# Shaping a minibinder for nucleoside 2-deoxyribosyltransferase

The target was a bacterial nucleoside 2-deoxyribosyltransferase.

Target sequence: MNAYIASPLGFSEAGRHYYHGILIPALRESSLNIVDPWQLTPQHLIQSAASLPTGPERIERWREVNALIARNNAEAIRQCDILIAILDGTDVDSGTAAEVGYAFALDKKIFGYRGDFRLSADNEGSIVNLQVEYFILASGGTIHRSLAELTQALRTL

Starting binder sequence: GEYEELTEEIVEEIAEKLAEKLGVKIKYEFYPDYNQASLYVSKEDAEKFRKAGFIVFDYPADVPKEFKKEGMTFSVNINPDNADLALN

A model of the two together, with the target as the first chain:
Amino acid sequence: MNAYIASPLGFSEAGRHYYHGILIPALRESSLNIVDPWQLTPQHLIQSAASLPTGPERIERWREVNALIARNNAEAIRQCDILIAILDGTDVDSGTAAEVGYAFALDKKIFGYRGDFRLSADNEGSIVNLQVEYFILASGGTIHRSLAELTQALRTL
Amino acid sequence: GEYEELTEEIVEEIAEKLAEKLGVKIKYEFYPDYNQASLYVSKEDAEKFRKAGFIVFDYPADVPKEFKKEGMTFSVNINPDNADLALN
């Protein structure tokens, strides 16, 4: 069973430390095959843009590489059985939210994780943005408030 | 994954084992600086890889020209996270 990890944690140094040091190892204790979008696109393609000097050629290369990254992520979601969304932050990350919506439209079961104690929902009736929450719950998943609860739920699959 | 670091020998073993297991031709590139490899397969063989649990991409522009001439128009990214899937 393939699980796509929708997460903003790769954007920051602290996020990458948690992602690689705690989150991914914990998820691998399940029988799931973890699909990590932060390692999905070959790094040499990313470097083909990042290594260019500032200017129009670099901008155009990034445009092409961004389209490849986005296509890779969408294709991986389509090919996975489930999606796991990391919902920490002052708001749900826009890329994560888009991926949740896409997975829901594809009839994927979606699990959420939110360990962030801050309020980020539209109102008291939701944990996170009401649309993101709806897609997770209606898929047959739930939003787990601890990593232990998430990993326990994944073991029943 | 079981592997923290890919080597040329591990990537070659992955490619050989998958080619035998699935009955397919595989070309590959190893990127030691990035701890990654790309496997290249035909369109006809792509579904065999999907059924084996790999994420398969249709990137004709990404595949090296010499491999495209051999009909390799699909790719699979290999990293330490999914190397066990290939070897088991």
């Amino acid at each position: 069973m393939n699980a796509y990890i929708a997460s903003p944690l790769g954007f920051s140094e602290a996020g990458r430390h948690y992602y690689h040091g705690i989150l991914i190892p914990a998820l691998r204790e399940s029988s799931l095959n973890i699909v990590d979008p932060w390692q999905l696109t070959p790094q040499h393609l990313i470097q083909s843009a990042a290594s260019l000097p500032t200017g129009p050629e670099r901008i155009e290369r990034w445009r092409e590489v961004n389209a490849l990254i986005a296509r890779n992520n969408a294709e991986a979601i389509r090919q996975c059985d489930i999606l796991i969304a990391i919902l920490d932050g002052t708001d749900v990350d826009s890329g994560t939210a888009a991926e949740v919506g896409y997975a829901f439209a594809l009839d994927k079961k979606i699990f959420g994780y939110r360990g962030d104690f801050r309020l980020s929902a539209d109102n008291e009736g939701s944990i996170v943005n009401l649309q993101v929450e709806y897609f997770i719950l209606a898929s047959g998943g739930t939003i787990h408030r601890s990593l232990a609860e998430l990993t326990q739920a994944l073991r029943t699959l | 994954g079981e592997y923290e670091e890919l080597t040329e020998e591990i990537v070659e073993e992955i490619a050989e084992k998958l080619a035998e297991k699935l009955g397919v031709k595989i070309k590959y590139e190893f990127y030691p600086d990035y701890n990654q490899a790309s496997l290249y397969v035909s369109k006809e063989d792509a579904e065999k890889f999907r059924k084996a649990g790999f994420i398969v991409f249709d990137y004709p522009a990404d595949v090296p020209k010499e491999f495209k001439k051999e009909g390799m128009t699909f790719s699979v990214n290999i990293n330490p996270d999914n190397a066990d899937l290939a070897l088991n």

All structures and outcomes here were computed predictions, and none was measured in a laboratory.

## The loop facing target Asn72 to Gln79

Trial 1 made the binder swaps p.Tyr34Lys/p.Ile55Ala, and predicted binding went down. In the starting design, which served as the reference, binder Tyr34 lay against target Gln43, His44 and Gln47, and binder Ile55 against target Val35, Ala76 and Gln79. The variant could not be placed reliably on the target. Losing an aromatic ring and a branched side chain probably cost packing, but their effects could not be separated.

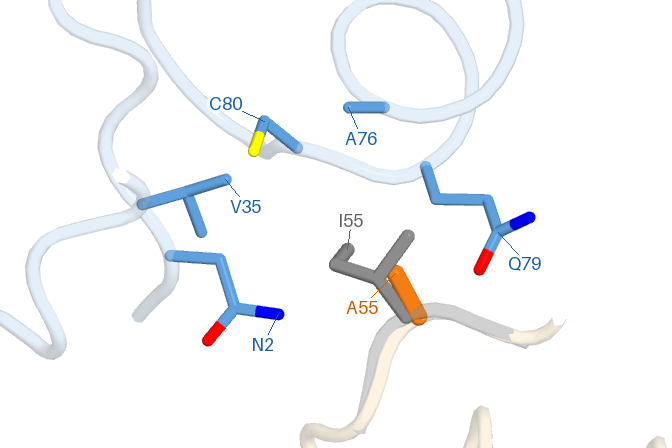
The p.Ile55Ala swap, overlaid on the reference pose, with the old side chain gray, the new one orange, and target Asn2, Val35, Ala76, Gln79 and Cys80 blue. Each close-up shows one of several predicted models, with close polar atoms joined by dashes; only those that persist from model to model count as bonds in the text.

Trial 2 examined p.Phe57Leu/p.Asp58Thr, and the result was a predicted gain over the reference. Binder Leu57 kept the phenylalanine's contacts with target Asn72 and Glu75 but not Leu40. Binder Thr58 gave up a salt bridge to target Arg71 while keeping the backbone hydrogen bond. Elsewhere, binder Asp81 no longer sat near the like charge of target Asp36. The loop may have settled more comfortably, though neither swap could be credited alone. Both entered the reference.

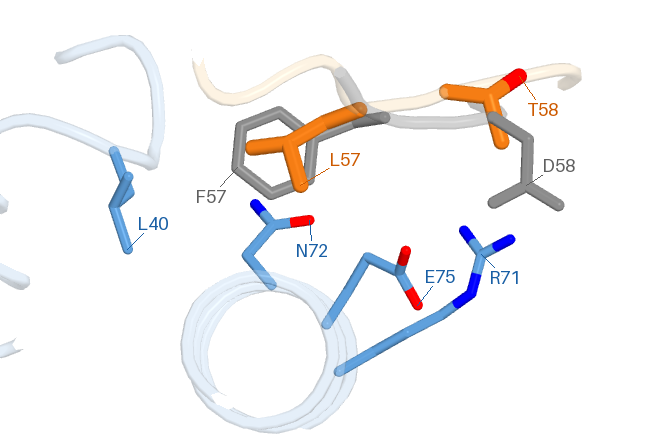
The p.Phe57Leu/p.Asp58Thr swaps with target Leu40, Arg71, Asn72 and Glu75.

In trial 3, p.Tyr31Leu/p.Ile55Pro greatly weakened predicted binding. Binder Tyr31, on the first strand, had touched target His44, and binder Ile55 had rested on target Val35, Leu40, Ala76 and Gln79. No dependable binding arrangement emerged. Proline restricts the backbone and may have distorted the loop, but the lost ring could also have mattered. Both swaps were dropped.

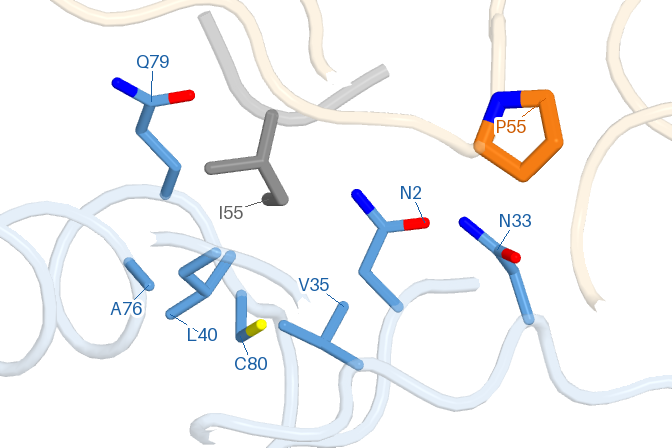
The p.Ile55Pro swap, overlaid on the reference pose, near target Val35, Leu40, Ala76 and Gln79.

## The helix beside target Arg28

For trial 4, p.Asp81Gln/p.Asn82Glu, the prediction was that binding went up. On the binder's fourth helix, Gln81 stayed against target Arg28 without the aspartate's salt bridge, while position 82 made no lasting target contact before or after. Binder Asn77 and Asn79 gained hydrogen bonds to the backbone of target Leu40 and Gln39, respectively, and binder Tyr59 let go of target Asn72. The new backbone bonds may have outweighed the losses. The pair was carried forward.

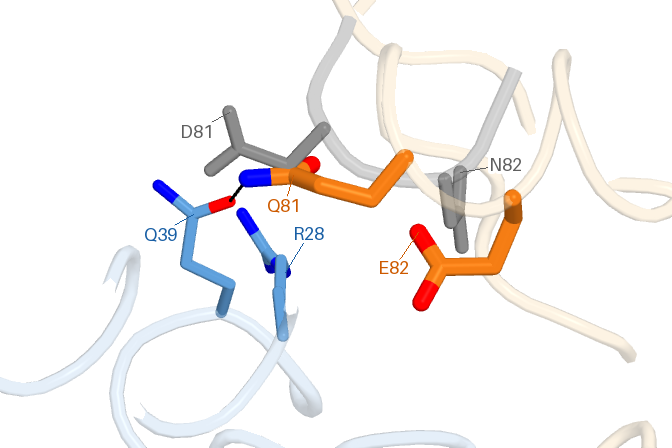
The p.Asp81Gln/p.Asn82Glu swaps with target Arg28 and Gln39.

## Binder loop positions 54 to 59

Trial 5 tested p.Phe54Trp/p.Ile55Met and returned a predicted loss relative to the reference. Binder position 54 only grazed target Gln79 with either ring. Binder Met55 kept target Val35, Ala76 and Gln79 but missed Leu40. Binder Arg50 also left target Gln79, although binder Tyr59 regained target Asn72. Flexible methionine may have filled this patch less well than isoleucine, but the tryptophan could not be excluded as a cause. The reference stood.

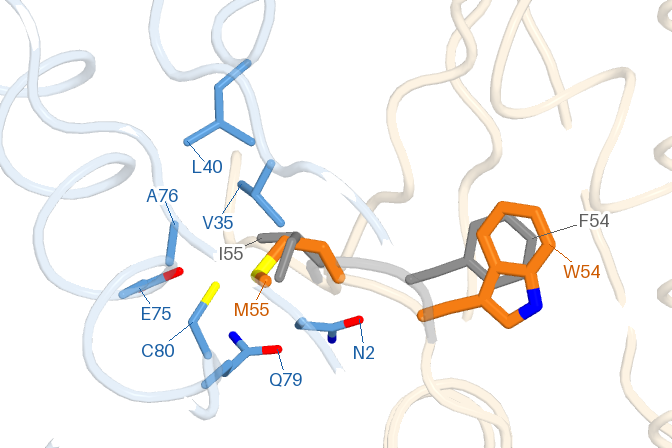
The p.Phe54Trp/p.Ile55Met swaps near target Val35, Leu40, Ala76 and Gln79.

In trial 6, p.Tyr59His strengthened predicted binding. Binder His59 leaned on target Arg71 as the tyrosine had, and added a hydrogen bond to target Glu75. Binder Thr58 also bonded to that glutamate through both backbone and side chain, and binder Ala61 reached target Leu45. The smaller polar ring seemed to suit this charged stretch of target helix, and it joined the reference.

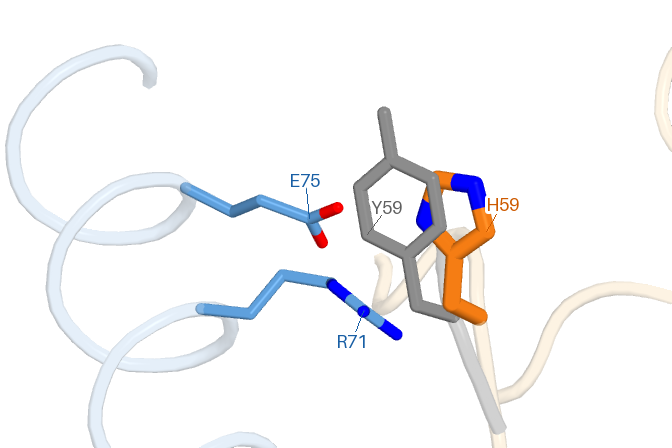
The p.Tyr59His swap with target Arg71 and Glu75.

The call for trial 7, p.Phe54Glu, was that predicted binding fell sharply. Binder Phe54 had merely brushed target Gln79, and the glutamate found no stable partner on the target. Yet the binder shifted: despite some new packing elsewhere, its Ile55 lost target Leu40 and its Thr58 lost the hydrogen bonds to target Glu75. The phenylalanine probably supported the loop's shape in a way a charged residue could not, and it was retained.

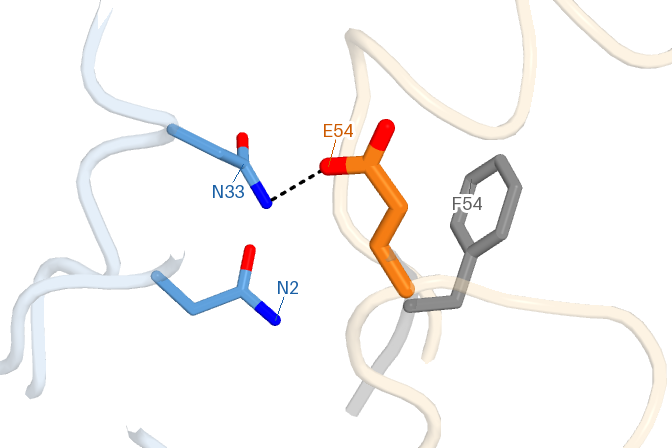
The p.Phe54Glu swap with target Asn2 and Asn33.

Trial 8 examined p.Ile55Phe, and the result was a large predicted loss. The ring kept target Leu40, Ala76 and Gln79 but traded Val35 for Glu75. Backbone hydrogen bonds from binder Gly53 to target Asn2 and from binder Thr58 to target Glu75 disappeared. The extra bulk apparently disturbed the loop on both sides, so hydrophobicity alone seemed insufficient here. The isoleucine stayed.

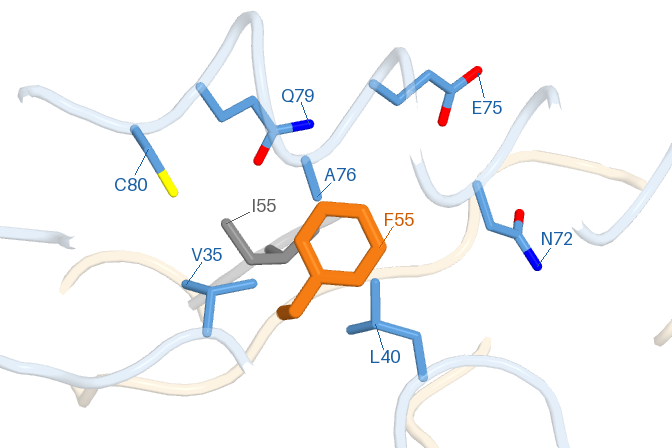
The p.Ile55Phe swap near target Val35, Leu40, Glu75, Ala76 and Gln79.

## The target stretch from Gln39 to Leu45

In trial 9, p.Asn79Arg greatly weakened predicted binding and was discarded. At this binder loop position, both residues touched target Gln39 and hydrogen-bonded to its backbone, so the local contacts did not explain the drop. Binder Gly53 lost its bond to target Asn2, and binder Asn77 its packing against target Leu40, suggesting a wider disturbance from the long, charged side chain.

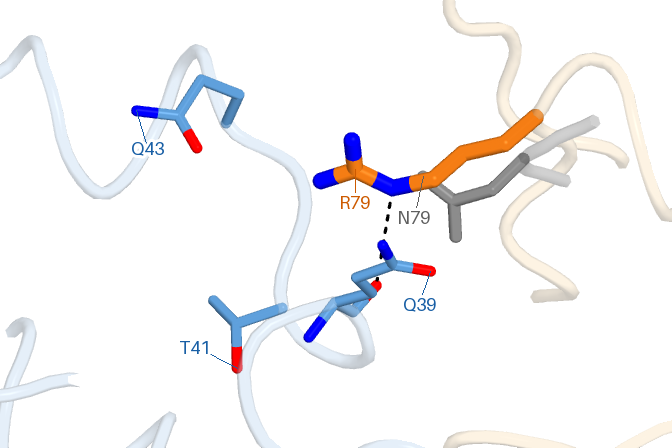
The p.Asn79Arg swap with target Gln39, Thr41 and Gln43.

For trial 10, p.Tyr31Gln, predicted binding was essentially flat. Binder Gln31 still met target His44, though without the hydrogen bond that tyrosine made in this reference. Binder Thr58 and His59 gained contacts while Ala61 and Asn77 lost some. Neither the ring nor its hydrogen bond appeared essential, but without a gain the reference kept the tyrosine.

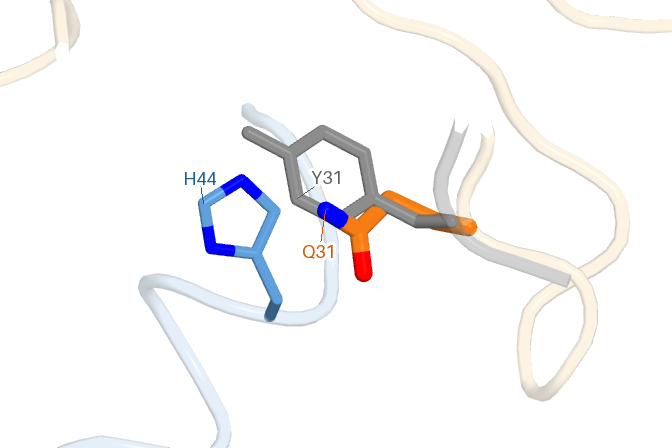
The p.Tyr31Gln swap with target His44.

Trial 11 tested p.Asn79Asp and gave a large predicted loss. Although close to asparagine in size, binder Asp79 lost the hydrogen bond to the backbone of target Gln39 and scarcely reached that residue. Packing of binder Ala61 on target Leu45 and binder Asn77 on target Leu40 also went. Aspartate lacks the amide's hydrogen bond donor, and together with the arginine result this suggested a need for a compact, neutral donor. The asparagine remained.

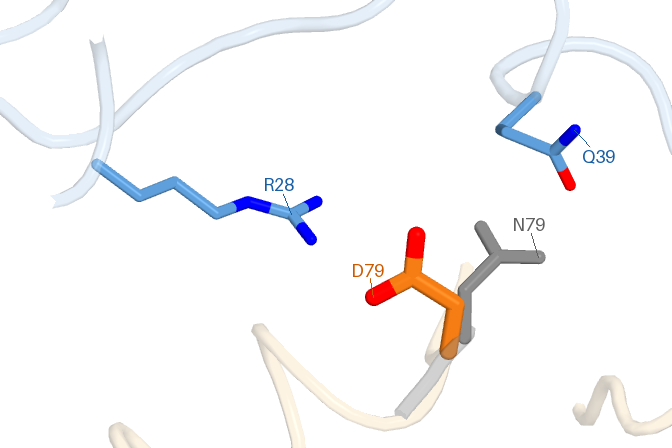
The p.Asn79Asp swap with target Arg28 and Gln39.

In trial 12, p.Asp62Leu strengthened predicted binding. Binder Asp62, in a loop, had touched target His44, whereas the leucine settled against target Pro42 and Leu68. Binder His59 also reached target Leu68 and binder Thr58 bonded to target Arg71, while binder Ala61 lost target Leu45 and Leu68. Covering nonpolar surface with a nonpolar side chain was the likely benefit. The leucine entered the reference.

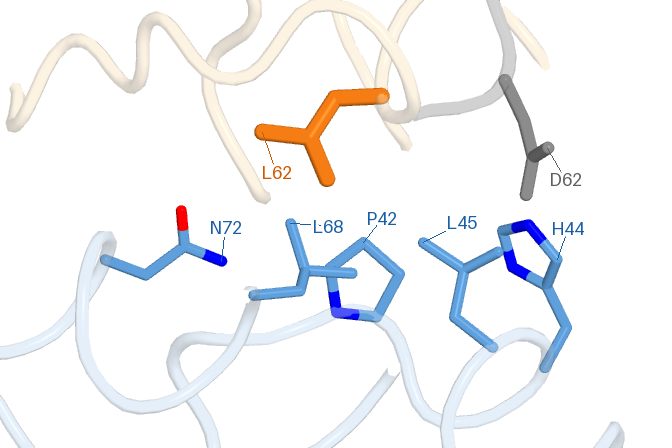
The p.Asp62Leu swap with target Pro42, His44, Leu45, Leu68 and Asn72.

The call for trial 13, p.Tyr31Leu/p.Asn77Trp, was a steep fall in predicted binding. Binder Leu31 only skimmed target Pro42 and His44. On the binder's third strand, Trp77 lay against target Gln39, Leu40 and Pro42, keeping the hydrogen bond to the Gln39 backbone but losing that to Leu40. Binder Asn79 also lost its bond, and binder Arg50 and Ile55 lost packing. The bulky ring may have disrupted this polar network, but Leu31 was never tested alone and could have contributed. Neither swap was kept.

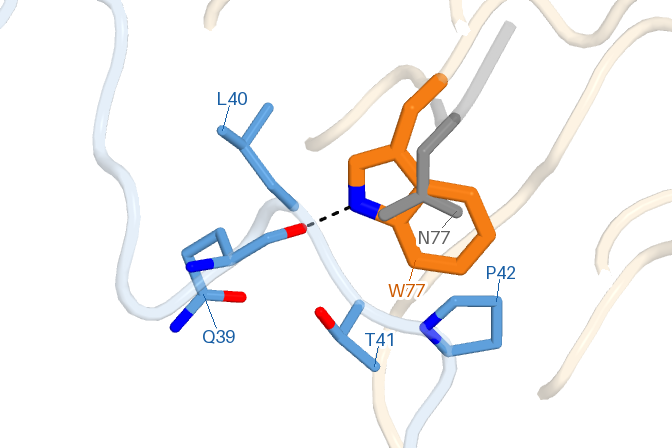
The p.Asn77Trp swap with target Gln39, Leu40, Thr41 and Pro42.

## Binder loops against the target helices

Trial 14 examined p.Tyr34His/p.Leu57Ser, and the result was a predicted loss. Binder His34 held target Gln43 and His44 but no longer reached Gln47. Binder Leu57 had by now settled on target Leu40 and Asn72, whereas serine made only glancing contact with Asn72 and Glu75. Either smaller side chain could have cost useful packing, despite a new hydrogen bond from binder Arg50 to target Gln79. The reference was unchanged.

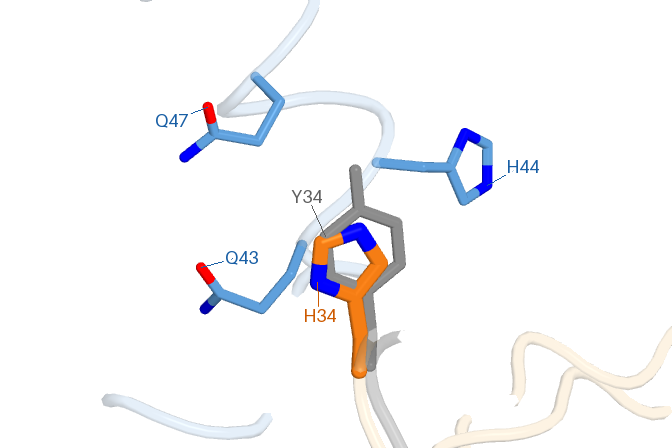
The p.Tyr34His swap with target Gln43, His44 and Gln47.

In trial 15, p.Leu57Tyr greatly weakened predicted binding. Binder Tyr57 touched target Leu40 and Asn72 just as leucine had, but binder Ile55 and Asn77 both lost their packing against that Leu40, and binder Arg50 left target Gln79. The ring probably crowded a shared surface. This fitted the phenylalanine and serine results in suggesting a medium-sized hydrophobic residue, and the leucine stayed.

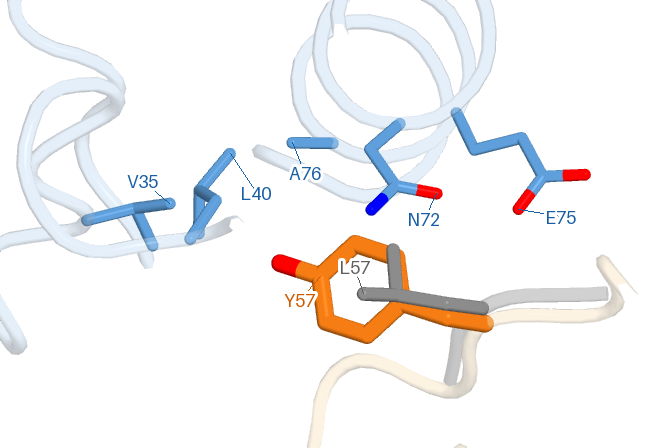
The p.Leu57Tyr swap with target Val35, Leu40, Asn72, Glu75 and Ala76.

## The whole interface

The best design came from trial 12 and carried p.Phe57Leu/p.Asp58Thr/p.Tyr59His/p.Asp62Leu/p.Asp81Gln/p.Asn82Glu. It was predicted to bind far better than the start, with a confidently modelled interface.

Final binder sequence: GEYEELTEEIVEEIAEKLAEKLGVKIKYEFYPDYNQASLYVSKEDAEKFRKAGFIVLTHPALVPKEFKKEGMTFSVNINPQEADLALN

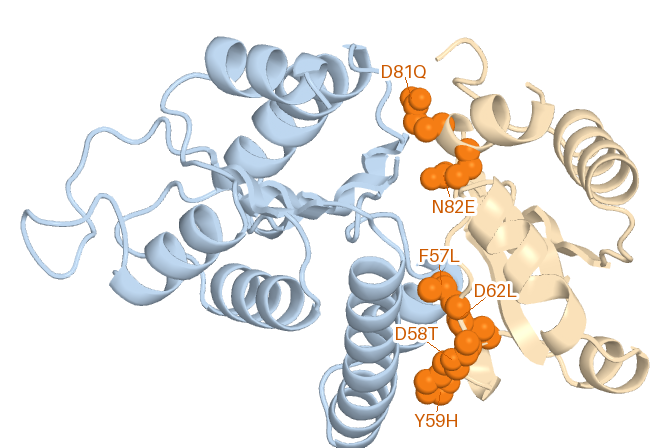
The final complex, with the target pale blue, the binder pale orange, and side chains that differ from the start as orange spheres.

The predictions favored medium-sized aliphatic side chains on the target's nonpolar patches: binder Ile55 on Val35, Leu40 and Ala76, binder Leu57 on Leu40, and binder Leu62 on Pro42 and Leu68. Nearby, the backbone of binder Gly53 bonded to target Asn2 and Asn33, and that of binder Val56 to target Gln79.

Around this packing, they favored neutral polar residues. Binder Asn77 and Asn79 held the target backbone at Gln39 and Leu40, binder Thr58 bonded to target Arg71 and Glu75, and binder Gln81 bonded to target Arg28, although the last two arrived in paired swaps. Binder His59 ended up against target Leu68 and Arg71, without its earlier bond to Glu75. Binder Tyr34 covered target Gln43, His44 and Gln47, while binder position 31 accepted tyrosine or glutamine.

The predictions argued against aromatic bulk at binder positions 55 and 57, a charge of either sign at 79, and glutamate in place of Phe54, even though that ring hardly met the target. Less firmly, because the swaps were paired, they disfavored alanine, proline or methionine at 55, serine at 57, leucine at 31, tryptophan at 54 or 77, and replacing Tyr34.